# Fitting a minibinder to a PilZ domain

How can a small helical protein cover a patch of aromatic and aliphatic side chains when charged residues and loops surround it? That is the problem posed by this site on a PilZ domain-containing protein from unclassified Acidobacteriota. However plausible they seem, the structures and binding effects described here are computed, not measured.

Target sequence: MAPTETPSGERRRSARTLQKVPVQVAGQGANGQAVNEAGEAVVISAHGALVKASAELRSGSEVELENTQTRQRARFRVIWATAKPLEGKWDMGVELQAGQAAPWAGA

Starting binder, 93 residues: HNLSKKEKKEILKLAKEVAKIIKKEFSKKVADIFIDVVKEYMGEVSYKEALALLKIIKKKIPYITAKNLVKMVVWLFSDDGEETIDKYLKKLQ

Folding the sequences together gives this model.
């Protein structure tokens, strides 16, 4: 048994994990259309994720992600997005909004 | 994470290769901002994470605007809020 306590002095940022979480992506598309589709959250942390979706979302808009394995939901803001699809998917970076818990927390 | 001298050199070697692509696609200014961010924040991530982030950035260059590239690079390396992103976006103007 090797009990380890993480020093609090190194908690200036969230650790990123290369992990895939299936999500339902709900938000406003770049052309104003509603988006509600399956996607993937990858490169996850306690505060954000890189999300891959089949629709382009508007930078700066709110997006809701639901972890389809746990049904946990949280609201995020789109920080950056690709302008063209890469291998058929639109990539975006999303940041967890205040007062929300990431839908992969404790996973 | 504490990066060794060798690890810092390897990270910066790859970053300079990626910067050449950014310069060709966008401009020297965008490439310089990219390098500044990497140098500023590479100590905040592990060696393996830094290399993975650089490869992620490299792959997306043909598919992203200059503005969103700067946002992505800062977001990936710094894990800071939008104020840090805005700081680097001002350099793009």
């Amino acid at each position: 048994m090797a009990p380890t306590e993480t020093p609090s002095g190194e908690r200036r940022r969230s650790a990123r994990t290369l992990q895939k979480v299936p999500v339902q992506v709900a938000g406003q598309g770049a052309n104003g259309q509603a988006v509600n589709e399956a996607g993937e959250a990858v490169v996850i942390s306690a505060h954000g994720a890189l999300v891959k979706a089949s629709a382009e979302l508007r930078s700066g808009s709110e997006v809701e992600l639901e972890n389809t394995q746990t049904r946990q939901r949280a609201r995020f803001r789109v920080i950056w997005a690709t302008a063209k699809p890469l291998e058929g998917k639109w990539d975006m970076g999303v940041e967890l909004q205040a007062g929300q818990a990431a839908p992969w927390a404790g996973a | 994470h504490n990066l060794s001298k060798k690890e810092k050199k390897e990270i910066l070697k790859l970053a300079k290769e990626v910067a050449k692509i950014i310069k060709k696609e966008f401009s020297k200014k965008v490439a310089d901002i990219f390098i500044d961010v990497v140098k500023e924040y590479m100590g905040e991530v592990s060696y393996k994470e830094a290399l993975a982030l650089l490869k992620i950035i490299k792959k997306k260059i043909p598919y992203i605007t200059a503005k969103n590239l700067v946002k992505m690079v800062v977001w990936l390396f710094s894990d800071d809020g939008e104020e840090t992103i805005d700081k680097y976006l001002k350099k793009l103007q």

Each candidate is made from the best design so far, the incumbent, and compared with it. Mutations are always in the binder, and they carry forward only when a candidate becomes the incumbent.

## The target's Trp80 strand and the loop beyond it

Is Glu44→Arg with Glu49→Trp and Tyr63→Glu expected to increase affinity? The binder's glutamates graze target arginines, while its Tyr63 lies against the target's Thr82, Lys84, Pro85 and Leu86 and pairs backbones with that loop.

Prediction: No, a decrease is expected. Arg44 finds no lasting partner, though Trp49 reaches the target's Arg16, Leu18 and Ile44. Glu63 keeps the backbone hydrogen bonds but leaves target Pro85 and sits near target Asp91, a repulsion that may outweigh the added packing.

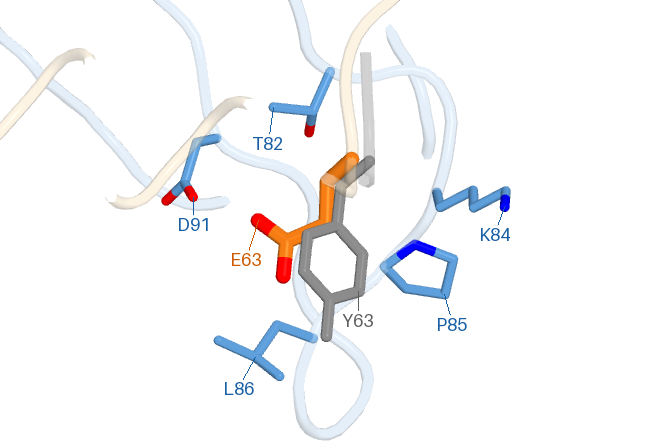
Tyr63→Glu beside target Thr82, Lys84, Pro85, Leu86 and Asp91, with the old side chain gray, the new one orange and target residues blue. In every panel, a dashed line is a polar contact in that particular model; a bond that most other predictions lack is treated as absent in the text.

Could Val45→Ile, Tyr63→Pro and Ile64→Val weaken the interaction? Val45 only brushes target Arg13, Tyr63 covers the target loop, and Ile64 rests on target Trp80 and Thr82.

Prediction: Yes, they likely weaken it greatly. Ile45 stays peripheral, Pro63 packs only against target Thr82, and Val64 falls short of target Trp80. Proline has no amide hydrogen, which probably explains the lost backbone bond to target Lys84, though its share of the damage is uncertain.

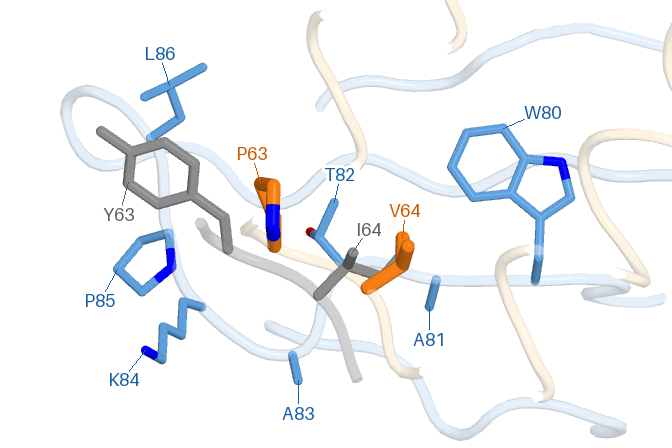
Tyr63→Pro and Ile64→Val along the target stretch from Trp80 to Leu86.

Would Ile64→Thr alone, replacing a side chain that touches target Trp80 and Thr82, hurt how this binder sticks?

Prediction: Yes, it is predicted to hurt badly. Thr64 merely skims target Thr82 and Ala83, and the binder's Lys60 also comes away from target Trp80. A smaller, polar side chain seems a poor substitute for hydrocarbon beside an indole ring.

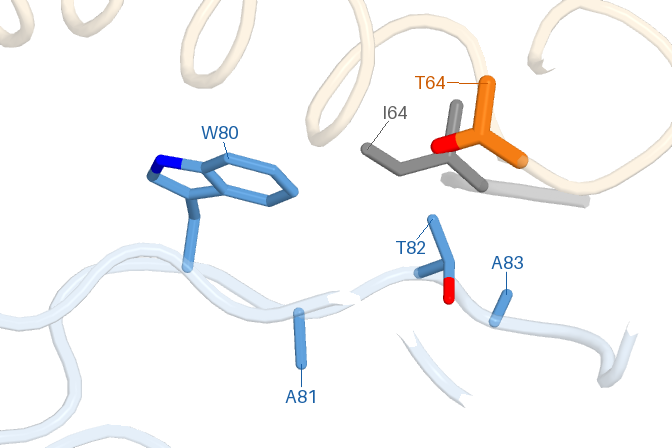
Ile64→Thr with target Trp80, Ala81, Thr82 and Ala83.

The binder's Lys71 leans on target Trp80 and hydrogen-bonds to the backbone of target Ile79. Hypothetically, would Lys71→Trp make binding worse or better?

Prediction: Much worse. Trp71 lies against target Ile79, Trp80 and Gly93, but the hydrogen bond is gone, and binder residues 60 and 63 give up some packing. The rigid ring may cost a polar anchor while unsettling its neighbors.

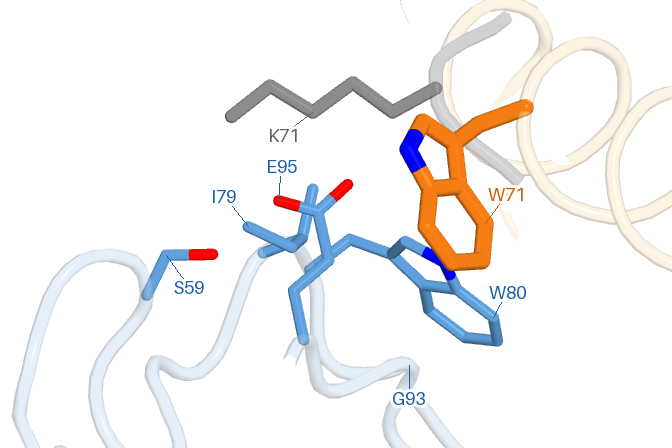
Lys71→Trp among target Ser59, Ile79, Trp80, Gly93 and Glu95.

Will Ile64→Asn, Asn68→Val and Met72→Leu let the binder engage more strongly? Each original residue touches target Trp80, and Asn68 also hydrogen-bonds to the backbone of target Ala81.

Prediction: No, less strongly. Asn64 hydrogen-bonds to target Thr82 and Ala83 but leaves the tryptophan, Val68 makes only glancing contact, and Leu72 stays on the ring. The new polar bonds apparently do not repay the lost cover.

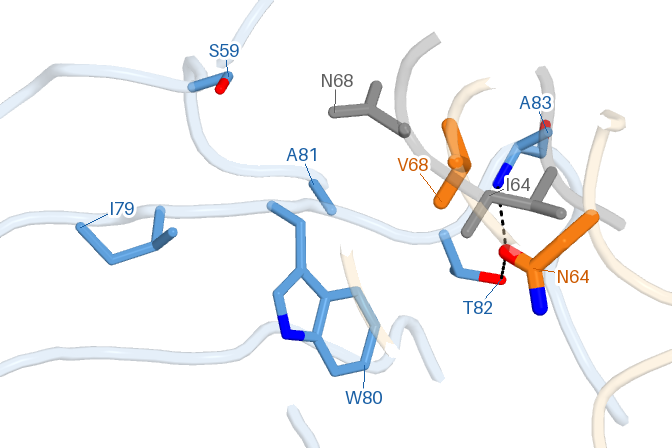
Ile64→Asn and Asn68→Val near target Trp80, Ala81, Thr82 and Ala83.

## The rim of the site

The binder's Glu49 just reaches target Arg16. What effect does Glu49→Asp have on affinity?

Prediction: None that is discernible. Asp49 settles against target Leu18, and the binder's Asp79 gains a hydrogen bond to target Ser14. Shortening a peripheral side chain while keeping its charge probably changes too little to matter.

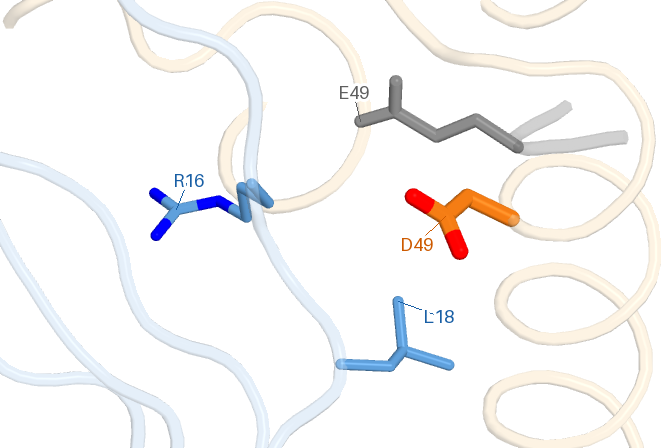
Glu49→Asp with target Arg16 and Leu18.

Is Pro62→Ala, at a loop position that grazes target Lys84, expected to increase affinity?

Prediction: No change is expected. Ala62 makes the same faint contact, suggesting that this loop does not depend on proline's rigidity. The starting design remains the incumbent.

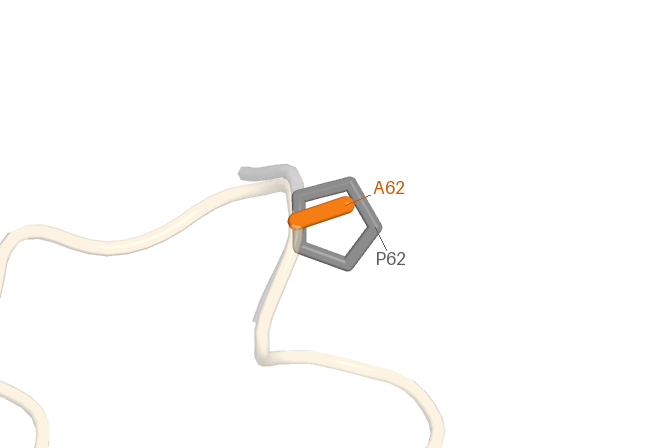
Pro62→Ala, with no target residue close enough to be drawn.

## The helices around target Ile79 and Trp80

Could Lys60→Asn, Ile64→Ala and Asn68→Asp weaken the interaction? All the original residues touch target Trp80. Lys60 also forms a salt bridge with target Asp91, close to the positive charge of target Lys52.

Prediction: Yes, they likely weaken it. Asn60 touches target Thr82 and hydrogen-bonds to target Asp91, but Ala64 and Asp68 scarcely reach the surface. Uncovering the tryptophan is a plausible cause.

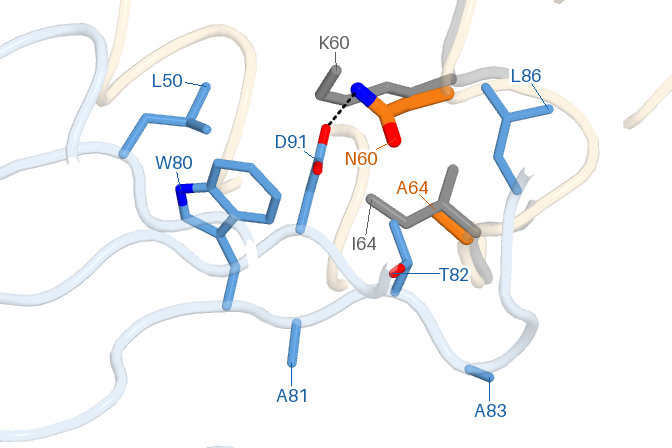
Lys60→Asn and Ile64→Ala near target Trp80, Thr82 and Asp91.

Would Pro62→Asp, Tyr63→Phe and Lys71→Trp hurt the binder's hold? Pro62 skims target Lys84, Tyr63 pairs with the backbone of target Ala83 and Lys84, and Lys71 bonds to that of target Ile79.

Prediction: Yes, they are predicted to hurt severely. The binder shifts, Asp62 stays marginal, and Phe63 touches the loop without the backbone pairing. Trp71 again packs without a hydrogen bond, and its poor showing alone suggests it could explain much of this loss.

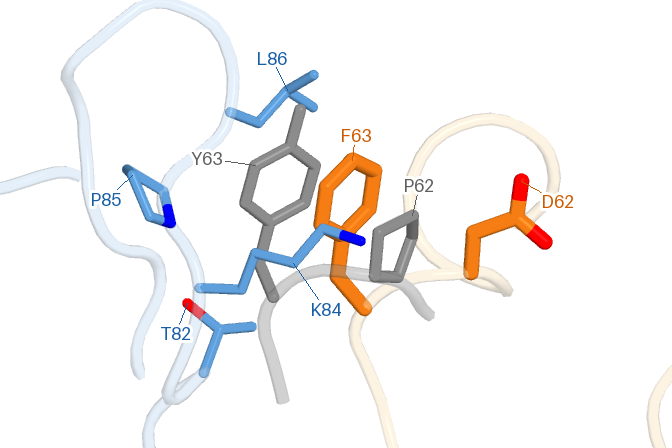
Tyr63→Phe and Pro62→Asp beside target Thr82, Lys84, Pro85 and Leu86.

Would Asn68→Asp, Lys71→Ile and Met72→Gln make this a worse binder or a better one? These helix 4 residues all lie against target Trp80, and the first two donate hydrogen bonds to the backbone flanking it.

Prediction: Worse. Ile71 and Gln72 still touch the ring, but Asp68 disengages. Neither aspartate nor isoleucine has a side-chain donor for a backbone carbonyl, which may be part of the cost.

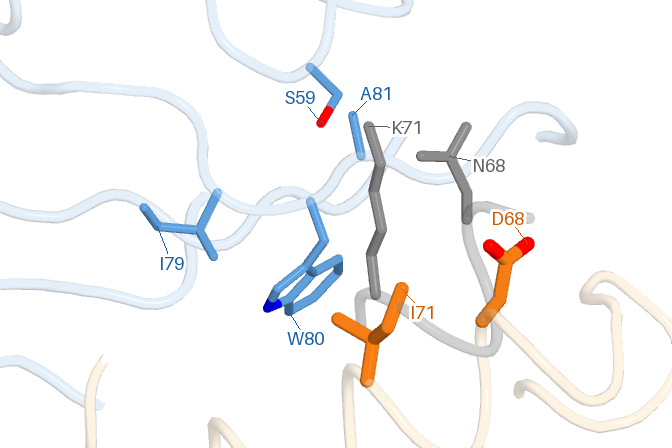
Lys71→Ile and Asn68→Asp with target Ser59, Ile79, Trp80 and Ala81.

Will His1→Tyr, Glu82→Ile and Ile85→Lys tighten the engagement? The binder's Glu82 forms a salt bridge with target Arg77 and rests on target Ile79, while His1 and Ile85 brush target Glu10 and Ile79, respectively.

Prediction: No, a looser hold is expected. Lys85 now lies against target Ile79, but Tyr1 and Ile82 make no persistent contact. Losing the salt bridge, along with Lys71's bond to the target backbone, may account for the decline.

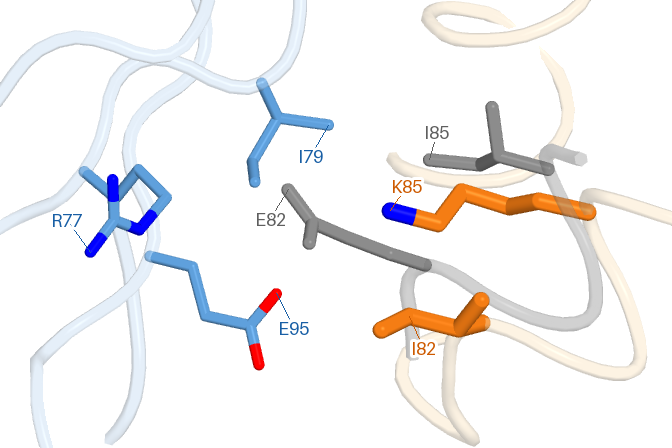
Glu82→Ile and Ile85→Lys near target Arg77, Ile79 and Glu95.

How does Lys60→Leu affect affinity? This lysine touches target Trp80 and pairs with target Asp91, with target Lys52 nearby.

Prediction: Affinity increases, and this candidate becomes the incumbent. Leu60 fits against target Trp80, Thr82 and Asp91. Relief from the repulsion with target Lys52, perhaps helped by nonpolar packing, seems worth more than the salt bridge.

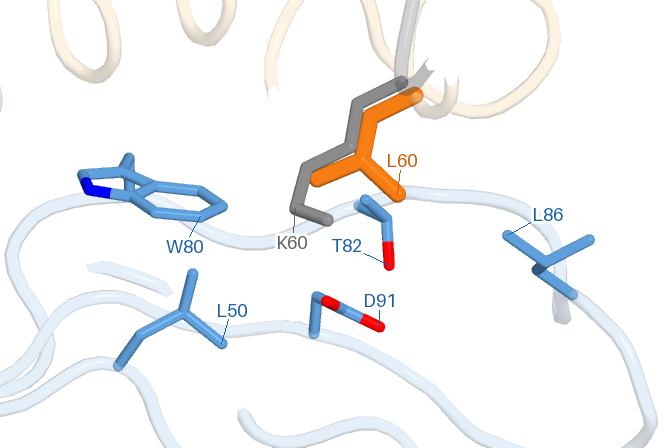
Lys60→Leu among target Leu50, Trp80, Thr82, Leu86 and Asp91.

## The target's arginine-rich segment

In the new incumbent, the binder's Asp80 forms a salt bridge with target Arg13. Is Asp80→Ile expected to raise affinity?

Prediction: No, it is expected to stay about the same. Ile80 has no regular partner on the target. The bridge may be worth little, as is common where water competes for both charges.

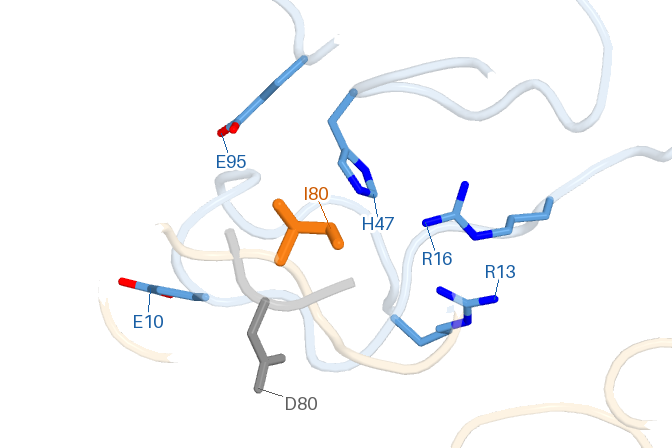
Asp80→Ile with target Glu10, Arg13, Arg16, His47 and Glu95.

Could Ile35→Phe, Leu53→Gly and Asp80→Ala weaken the interaction? Ile35 makes no sustained contact, Leu53 grazes target Val43, and Asp80 pairs with target Arg13.

Prediction: Unlikely; they should strengthen it, and all three carry forward. Phe35 and Gly53 hold no contact, and Ala80 only brushes target Glu95. However, the binder's Trp75 leaves target Gly48, reaches target Leu50 and hydrogen-bonds to the backbone of target Val94. Better seating of that ring may be the benefit, but the contacts do not reveal which mutation causes it.

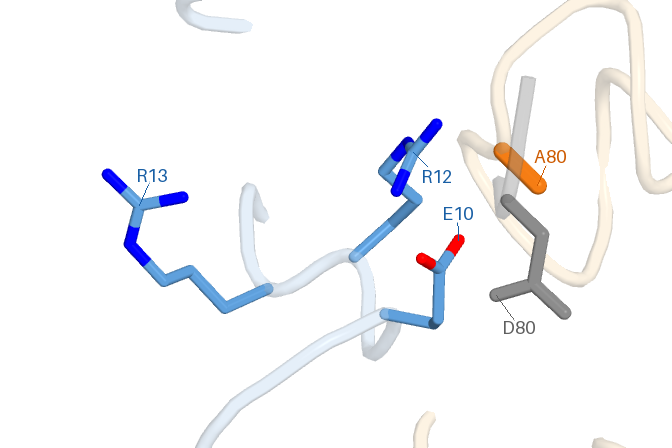
Asp80→Ala near target Glu10, Arg12 and Arg13.

Would Ile64→Ser, Asp79→Pro and Ala80→Asp hurt how the binder sticks? Ile64 sits on target Trp80 and Thr82, Asp79 now pairs with target Arg16 and hydrogen-bonds to target His47, and Ala80 skims target Glu95.

Prediction: Yes, they are predicted to hurt. Ser64 and Pro79 keep only faint contacts, Asp80 has no lasting one, and Trp75 loses its bond to target Val94. Lost packing at binder position 64 and lost charge at 79 could both contribute.

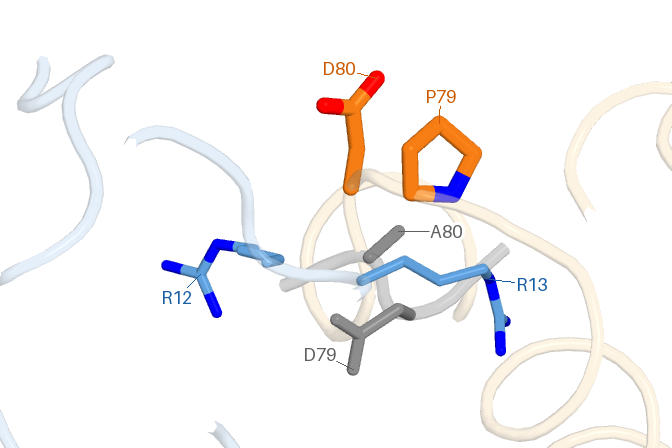
Asp79→Pro and Ala80→Asp near target Arg12 and Arg13, with the old binder laid onto the new pose.

Hypothetically, would Tyr41→Phe, Ala52→Leu and Ser78→Ile make binding worse or better? Ala52 rests on target Leu18, while Tyr41 and Ser78 just reach target Arg11 and Arg12, respectively.

Prediction: Better, so this candidate takes over as incumbent. Phe41 has no stable contact, Leu52 grazes target Val43, and Ile78 lies against target Glu10. Target Arg12 gains packing from the binder's Val45 and a salt bridge from its Glu49, and Asn68 bonds to target Ser59. The set may work by accommodating the arginine-rich segment more closely.

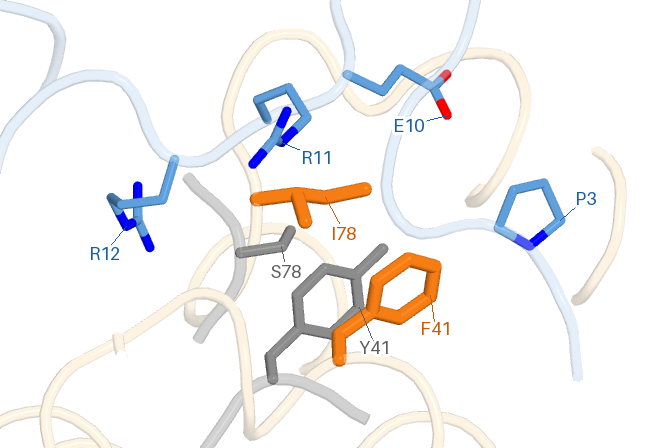
Ser78→Ile and Tyr41→Phe with target Pro3, Glu10, Arg11 and Arg12.

## The strand face and its charged flank

Will Ile64→Ser, Asn68→Gly and Glu83→Lys let the binder engage more strongly? Ile64 and Asn68 cover target Trp80, and Asn68 bonds to target Ser59. Glu83 hydrogen-bonds through its backbone to target Glu10, despite their like charges.

Prediction: No, less strongly. The binder moves, Ser64 and Gly68 hardly meet the target, and Lys83 forms no salt bridge. Trimming the side chains around the tryptophan again looks costly, though the charge reversal cannot be judged separately.

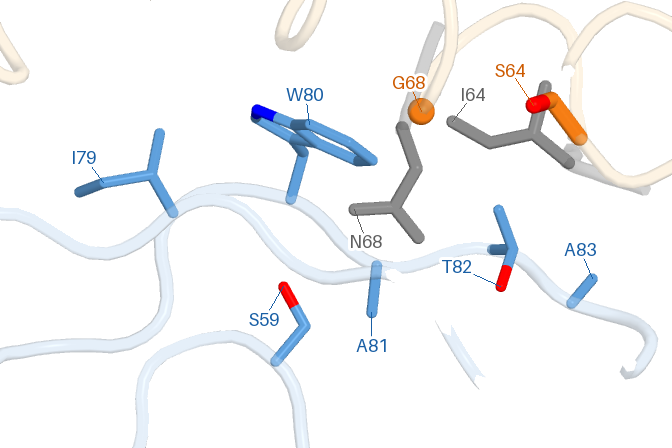
Ile64→Ser and Asn68→Gly near target Ser59, Trp80, Thr82 and Ala83.

The binder's Met72 lies against target Trp80. What does Met72→Ile do to affinity?

Prediction: Affinity falls sharply. Ile72 still touches the ring, so its own contacts do not explain the drop. Among other changes, Leu60 leaves target Thr82 and Tyr63 loses its backbone bond to target Lys84. A stiff, β-branched side chain may fit this helical position less well than flexible methionine.

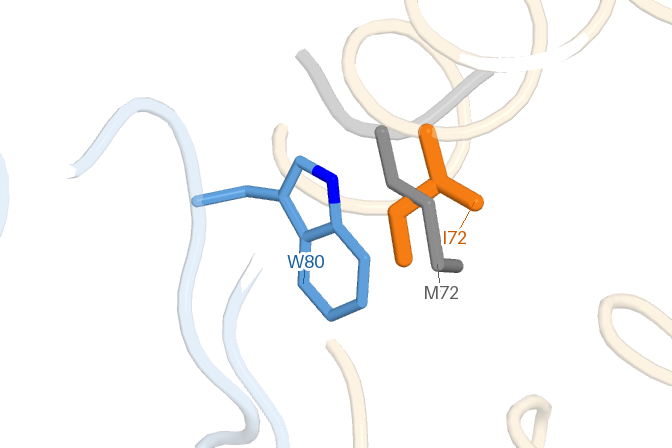
Met72→Ile beside target Trp80.

Is Val45→Leu with Leu60→Asn and Asp79→Glu expected to increase affinity? Val45 touches target Arg12, and Leu60 meets target Trp80, Thr82 and Asp91. Asp79 now forms salt bridges with target Arg12, Arg13 and Arg16.

Prediction: No change is expected, and the incumbent stays. Leu45 moves to target Arg13, Asn60 hydrogen-bonds to target Asp91, and Glu79 pairs with target Arg13 and bonds to the backbone of target Ser14. Effects may cancel, but the result suggests that shedding positive charge at binder position 60 matters more than having leucine there.

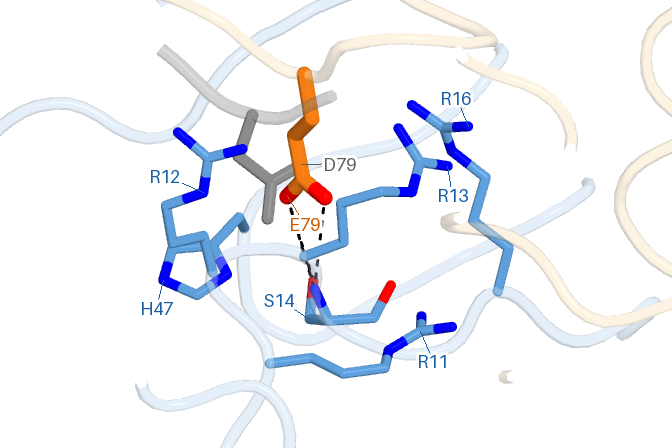
Asp79→Glu with target Arg11, Arg12, Arg13, Ser14, Arg16 and His47.

## The interface as a whole

Which design comes out best? It carries Ile35→Phe, Tyr41→Phe, Ala52→Leu, Leu53→Gly, Lys60→Leu, Ser78→Ile and Asp80→Ala. It is predicted to bind far better than the start, with a confidently modelled interface.

Final sequence: HNLSKKEKKEILKLAKEVAKIIKKEFSKKVADIFFDVVKEFMGEVSYKEALLGLKIIKKLIPYITAKNLVKMVVWLFIDAGEETIDKYLKKLQ

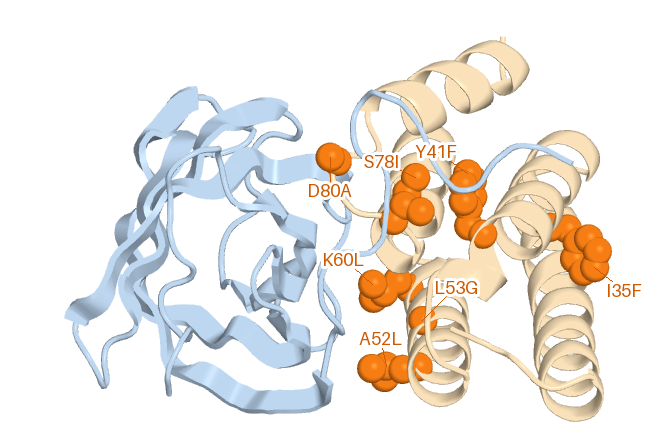
The final complex, with the target pale blue, the binder pale orange and side chains that differ from the start as orange spheres.

What does this target want from a binder? The predictions favor close cover of target Trp80 by the binder's Leu60, Ile64, Asn68, Met72 and Trp75. Single mutations support a full-sized aliphatic side chain at 64, methionine over isoleucine at 72, an uncharged residue at 60, and a slender hydrogen-bond donor at 71. Trp75 reaches across the target's strands, though no candidate tests it. Tyr63 supplies an aromatic ring and backbone pairing along the adjacent target loop.

At the arginine-rich segment, the favored design offers the acidic Glu44, Glu49 and Asp79, with packing from Val45 and Ile78. Contacts there vary between models, so individual salt bridges deserve less trust, and the one from binder position 80 appears dispensable.

The predictions argue against shrinking binder position 64 or making it polar, and against tryptophan at 71, isoleucine at 72 and lysine at 60. Less certainly, since these changes come only in combinations, they also discourage replacing the binder's Tyr63, Asn68 or Glu82.